Nanobody design against a polymerase beta nucleotidyltransferase domain

The target is a polymerase beta nucleotidyltransferase domain-containing protein from Roseobacteraceae, and the sequence used may be just one domain of it. The site combines a largely hydrophobic helical stretch near the end of the chain with neighboring strands and loops. The binder is a 120-residue nanobody. Every structure here is a computed model, and every gain, loss or tie is an estimate rather than a measurement.

Target: MTRFEVLLEQRRQLHLKAAMAAWQTIHAQLASKGIEHELFGSLAKGDFREHSDIDLMILGKLTWEERAMVRRIAEDTASNAQVALDLFFAEDFNEKKILALLEH

Starting nanobody: QVQLQESGGGLVQPGGSLRLSCAASGSISRLQLWGWYRQTPGNQRELVATILFVGITIYADSLKGRFTISRENAENTVYLQMNSLKPEDTAIYYCKYVKIRSVYSGEGYWGQGTQVTVSS

Co-folded model of the target and the binder:
């Protein structure tokens, strides 16, 4: 392994560690508020790679206040960890998106 | 990583009912998208019904009112209740599960299919 390859792997491991810590923080806070949610994507599968994000789905129906709280918790935590976040609310899915996903 | 097992097919007379089941095992997430498809010889599979984990359903127009898709929360199982069956419903019925990876992509898995035959 070249010196360059060693440095890239170290960056990847640090990024993975930051993403896991951010996820654990988000998970604990959302769970304490009774907000149903699910981690998915590469972090959930364990194949986290360069440019990987935290992919988080918020389940159930939420009030405007709950949505704002979830956004604050998840986005602030990810930003502080310098990790990208893709945040989805299940209640926002529509027929077009559902049908497009079915084609995968 | 995900295995699907369909069941509940068989031979039924016109006007009869069948309930198809599809059970998933393996790396299952709570972000579930399910579809039932059917296929006759020489034709492409066609979508019959779909359900998203939040309960949103979509049905093929020609089947409206006769078929109902549902899921069992605790068992990673989706059902297709088929009522008022007609000979033209004769087909192999396939379950599809999509593990959602993002709003734009997922990982699709197919079952082996179960034969439904409607004849007198």

Numbering is sequential along each chain, not by an antibody scheme. Target residues are labeled as such, and all others belong to the nanobody. Each variant is built on the best design so far and compared with it.

1. V103P + Y104S changes CDR3, where V103 rests on target F93 and Y104 makes a backbone hydrogen bond to target H104. The variant ranks about the same, so the starting design stays. Both new residues only graze the target, suggesting that the original contacts contribute little at this stage.

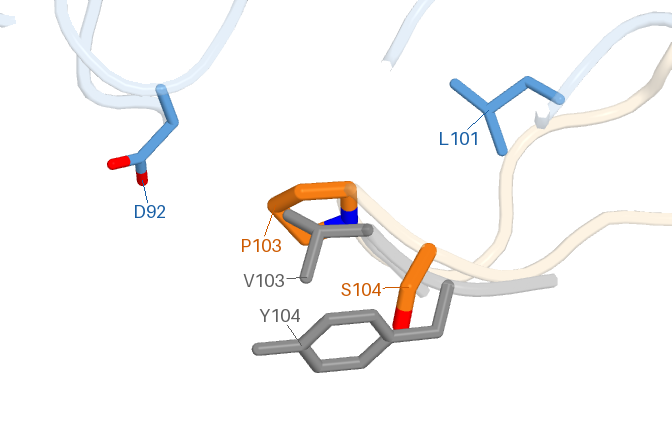
V103P + Y104S near target D92 and L101, with the old binder overlaid; in close-ups, old side chains are gray, new ones orange and target residues blue. Dashes in these pictures mark polar contacts in a single prediction; the text follows the consensus of the predictions, so the two can differ.

2. L33F + L52R replaces two leucines: L33 in CDR1 lies against target I98, L101 and L102, and L52 in CDR2 against target F93 and I98. It ranks far worse and is dropped. No reliable pose emerges. Extra bulk or a charge on this hydrophobic patch could be responsible.

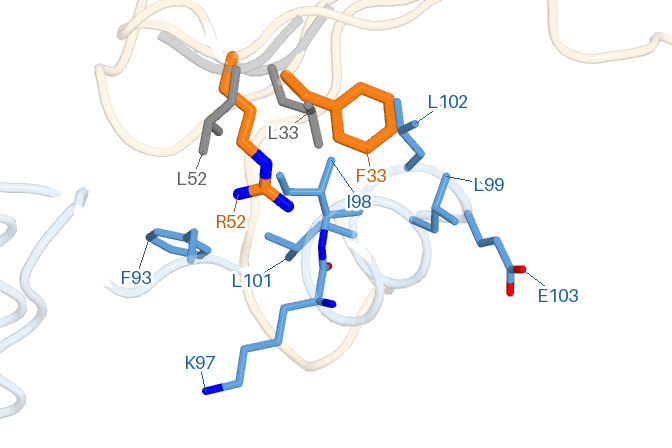
L33F + L52R overlaid on the earlier pose, with target F93, I98, L101 and L102.

3. G35F + I100T + S105V alters peripheral residues. G35 brushes target L102, I100 target L101, and S105 target L101 and H104. The combination ranks far worse and is discarded. The model cannot place it with confidence, and such faint original contacts do not explain why.

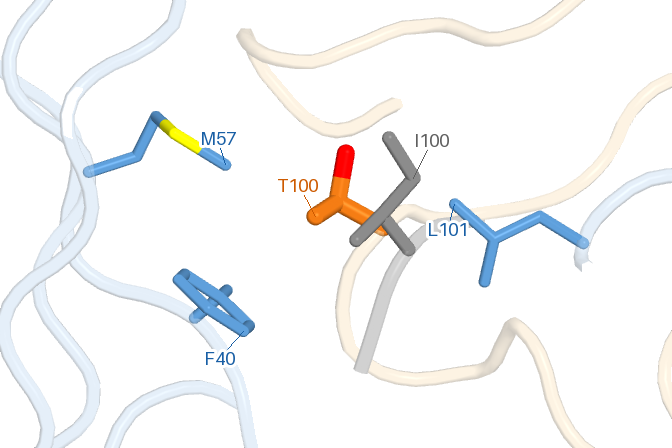
I100T overlaid on the earlier pose, with target F40, M57 and L101.

4. In L31H + K96L, the outgoing L31 touches target F40, while K96 hydrogen-bonds to the backbone of target L102 and H104. This pair ranks worse and is not kept. Its pose is uncertain. Leucine's side chain cannot donate lysine's hydrogen bonds, though the more polar histidine may also matter.

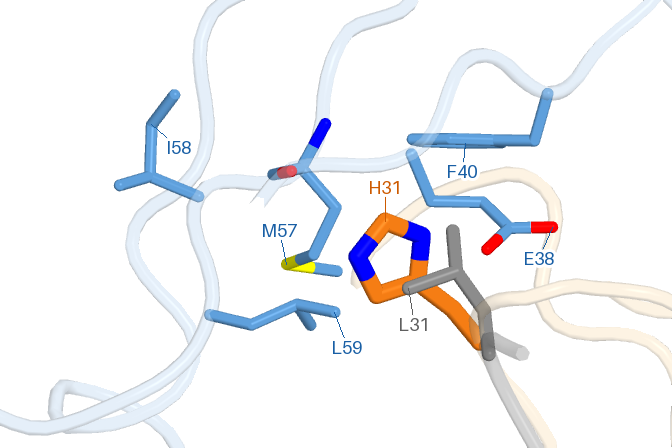
L31H overlaid on the earlier pose, with target E38, F40 and M57.

5. R30W + F53D + V103Y spans all three CDRs. R30 forms a salt bridge with target E38, F53 contacts target M57, and V103 meets target F93. The variant ranks better and becomes the best design so far. W30 lies across target E36, H37, E38 and L59, with a backbone hydrogen bond to target E38. Y103 nestles against target F88, D92, F93 and K97, hydrogen-bonding to target D92 and the backbone of target F89. D53 finds no lasting partner, so the aromatics probably supply the gain, in unknown shares.

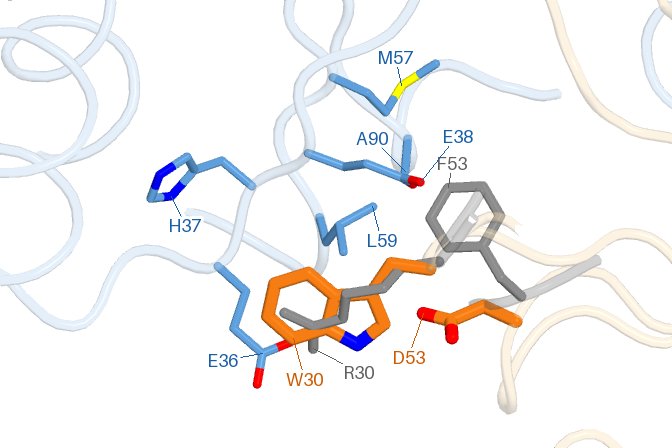
R30W + F53D with target E36, H37, E38, M57, L59 and A90.

6. T50F + I100W enlarges T50, which sits on target L102, and I100, which now touches target F93 and L101. The result ranks far worse, and neither swap is retained. No dependable complex is predicted, perhaps because the rings crowd an already close fit.

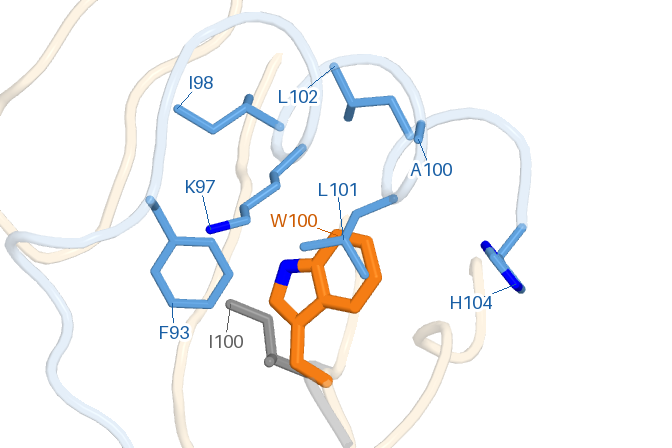
I100W overlaid on the earlier pose, with target F93, K97, I98 and L101.

7. V54T changes a CDR2 valine that currently has no consistent target contact. It ranks better and is carried forward. T54 touches target A90, and Y104 regains its backbone hydrogen bond to target H104. Threonine keeps valine's shape while adding a hydroxyl, which may suit a partly exposed edge.

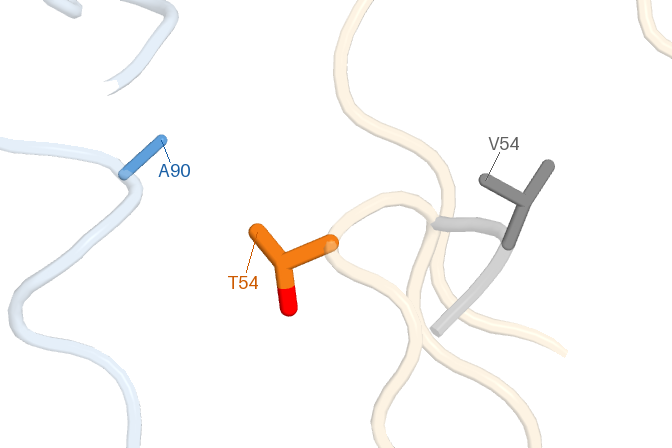
V54T beside target A90, with the old binder overlaid.

8. S102R + G108A replaces S102, which contacts target F88, and G108, which skims target H104. The pair ranks worse and is set aside. R102 forms salt bridges with target D53 and D86, while A108 remains marginal. The pose shifts, however, and W30 leaves target E38 and L59 for target F40, G41 and S42. The new charge pairs apparently fail to repay that move.

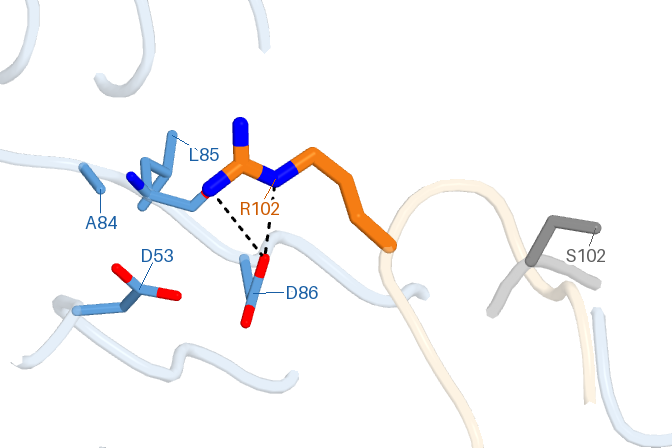
S102R with target D53, A84, L85 and D86, and the old binder overlaid.

9. Y103H + Y104D exchanges both CDR3 tyrosines. Y103 is bonded to target F89 and D92 and packed beside target F88 and F93, while Y104 contacts target K97 and H104. The variant ranks worse, so the tyrosines stay. In a shifted pose, H103 only brushes target L85, D104 has no stable partner, and W30 loses target E38. Giving up the tyrosines' packing and bonds is the likely cost.

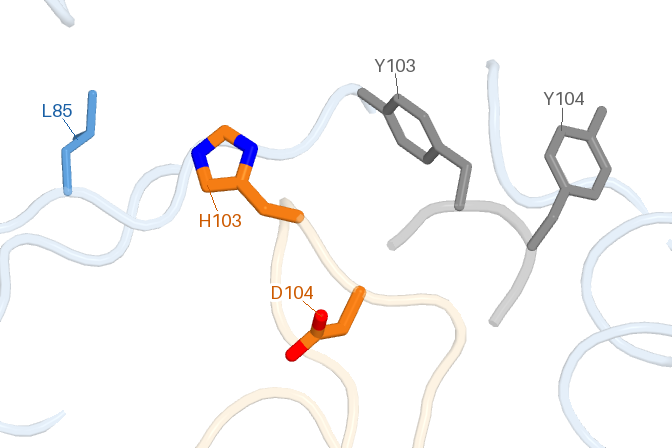
Y103H + Y104D near target L85, with the old binder overlaid.

10. D53F + I58M restores phenylalanine where D53 makes no regular contact, and replaces I58, which lies along target E95, I98 and L99. This ranks better, and both swaps join the best design so far. F53 covers target M57, A90 and F93, while M58 keeps isoleucine's partners. Elsewhere, W30 reaches target M57 but loses its backbone bond, and G106 gains one to target H104. A ring on nonpolar surface plausibly helps, though methionine's share cannot be separated.

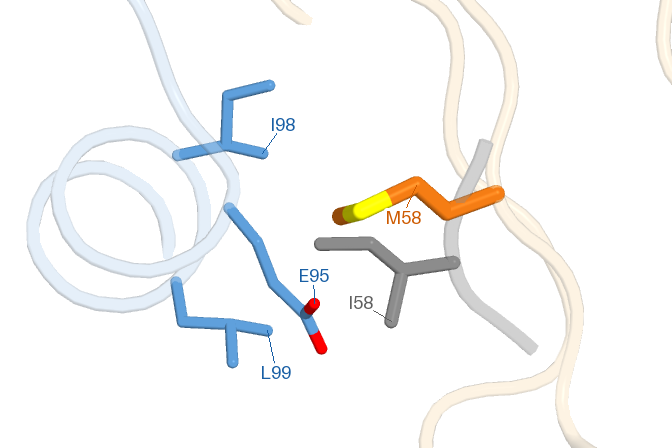
I58M with target E95, I98 and L99.

11. L31R + Y104R + G106Y replaces L31, now on target F40 and M57; Y104, on target K97 and A100; and G106, which like Y104 makes a backbone bond to target H104. It ranks far worse and is rejected. R31 pairs with target D55 and D86, Y106 hydrogen-bonds to target K97, and R104 finds no steady contact. The binder shifts, costing W30 and F53 some of their packing, which probably outweighs the new polar contacts.

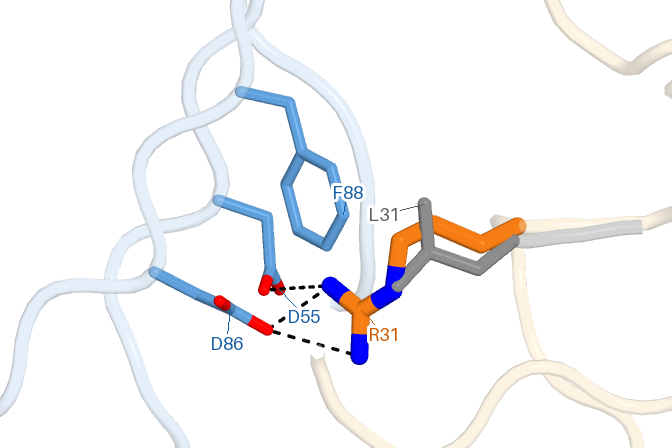
L31R with target D55, D86 and F88, and the old binder overlaid.

12. L33T changes only the leucine against target I98, L101 and L102. Ranking far worse, it is not adopted. The pose can no longer be assigned confidently. Short, polar threonine probably cannot fill the space among these hydrophobic side chains.

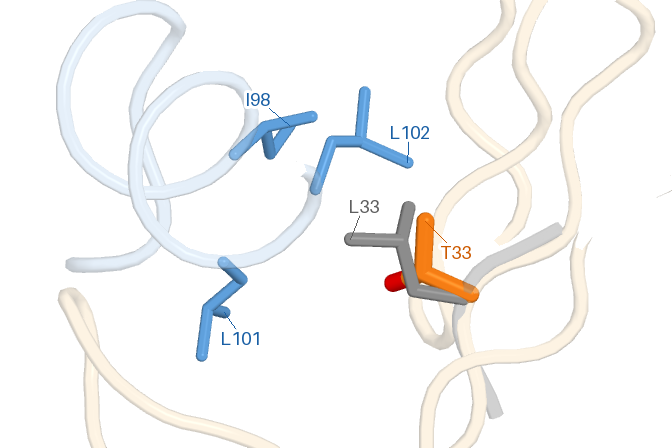
L33T overlaid on the earlier pose, with target I98, L101 and L102.

13. I100F puts a ring where isoleucine contacts target F93 and L101. This too ranks far worse, and I100 remains. No trustworthy pose results. Since both residues are hydrophobic, shape is the likelier problem.

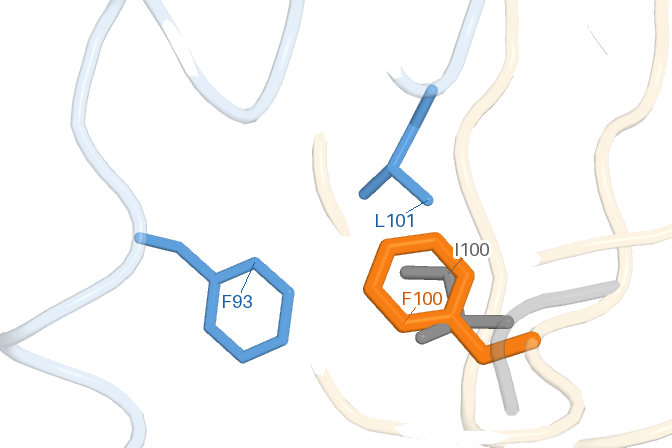
I100F overlaid on the earlier pose, with target F93 and L101.

14. V98I + S102T adds a carbon each to V98, on target L102, and S102, on target F88. The variant ranks worse and goes no further. I98 keeps its partner, but T102 only grazes target F88 and L101, and G106 loses its backbone bond. Even small additions may disturb how CDR3 sits.

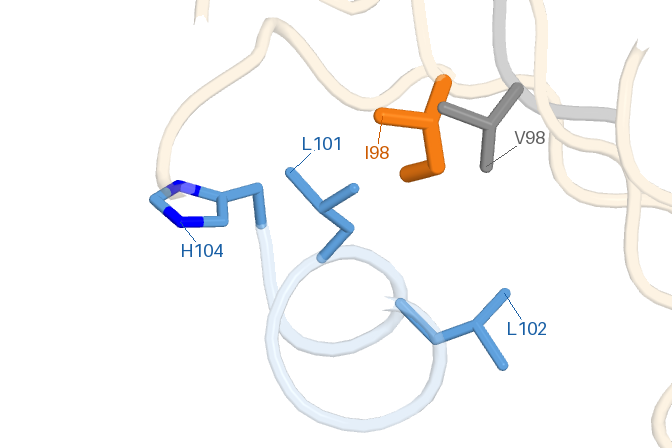
V98I with target L101, L102 and H104.

15. G106R adds a long, charged side chain where the backbone bonds to target H104. It ranks far worse, leaving glycine in place. The binder has no convincing pose. The loop may need glycine's flexibility or small size.

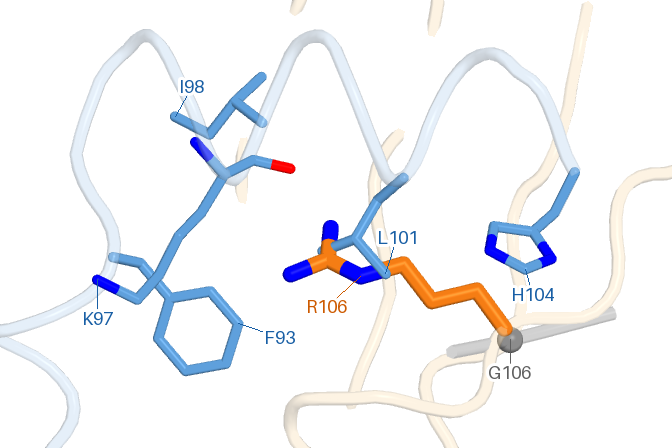
G106R overlaid on the earlier pose, with target K97, L101 and H104.

16. W30V + L33I + S102M replaces W30, on target E38, F40 and M57; L33, on target I98, L101 and L102; and S102, on target F88. The set ranks far worse and is dropped. I33 retains leucine's partners, but V30 and M102 hardly reach the target. Y104 takes over Y103's contacts with target F88 and F89. Lost tryptophan packing and a rearranged CDR3 are both plausible causes.

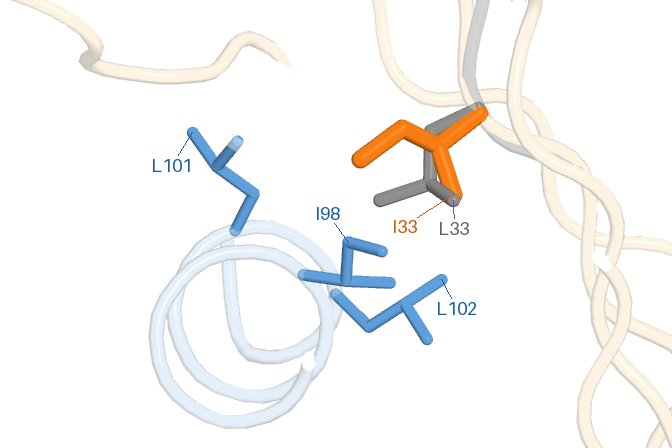
L33I with target I98, L101 and L102, and the old binder overlaid.

17. Y103I replaces the tyrosine that touches target F88, D92, F93 and K97 and bonds to target F89 and D92. On its own, the swap ranks far worse, so it is not kept. I103 still touches target D92 and F93 but makes neither hydrogen bond. Hydrophobicity alone seems unable to replace tyrosine's reach and hydroxyl.

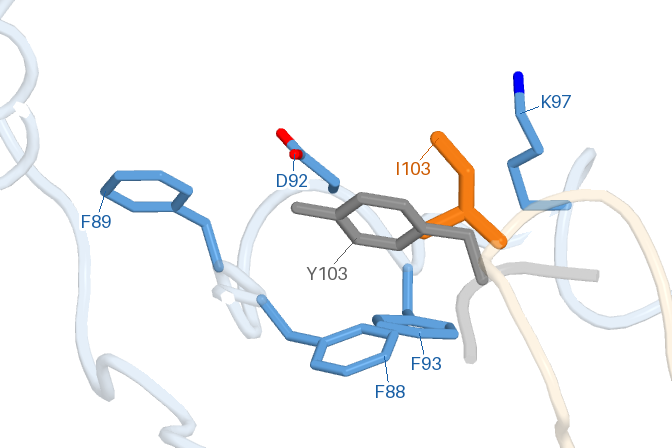
Y103I with target F88, F89, D92, F93 and K97.

18. M58N + I100Y + Y103W changes M58, along target E95, I98 and L99; I100, on target F93 and L101; and Y103, bonded to target F89 and D92. The variant ranks far worse and is discarded. Its placement is unresolved. A ring at position 100 is again suspect, but either other swap could contribute.

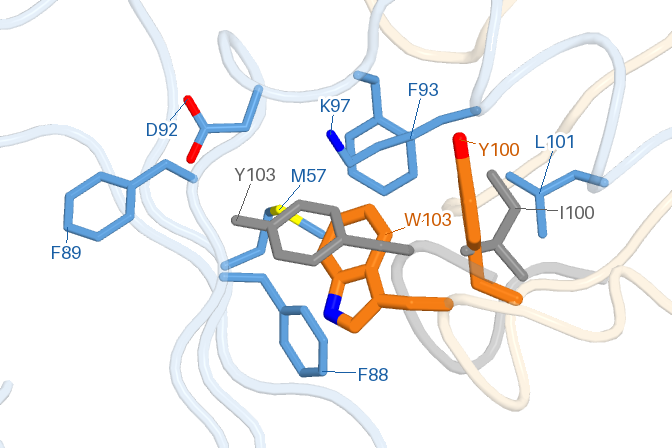
I100Y + Y103W overlaid on the earlier pose, with target F88, F89, D92, F93 and L101.

The best design overall is variant 10, which differs from the start by R30W + V54T + I58M + V103Y. It ranks far better than the starting nanobody, and its predicted interface is confident.

Final nanobody: QVQLQESGGGLVQPGGSLRLSCAASGSISWLQLWGWYRQTPGNQRELVATILFTGITMYADSLKGRFTISRENAENTVYLQMNSLKPEDTAIYYCKYVKIRSYYSGEGYWGQGTQVTVSS

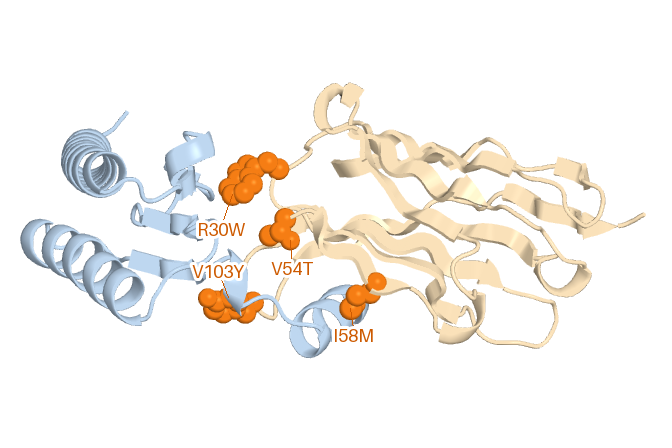
The final complex, with the target pale blue, the binder pale orange and side chains that differ from the start as orange spheres.

For this target, the predictions favor closely fitted, mostly nonpolar side chains over target F93, I98, L99, L101 and L102. L33, L47, T50, L52, M58, V98 and I100 provide that cover, and single swaps support leucine at 33 and isoleucine at 100. Beside this patch, the models favor aromatic W30 and F53, with L31, around target F40 and M57, and threonine at 54. Tyrosine at 103 combines ring packing with hydrogen bonds to target F89 and D92. K96, Y104 and G106 hydrogen-bond to the target's chain end, with glycine preferred at 106 and small S102 against target F88.

The predictions argue against a ring at 100, a short polar residue at 33, arginine at 106 and isoleucine in place of Y103. They also disfavor salt bridges to target D53, D55 or D86 that come at the expense of the established packing.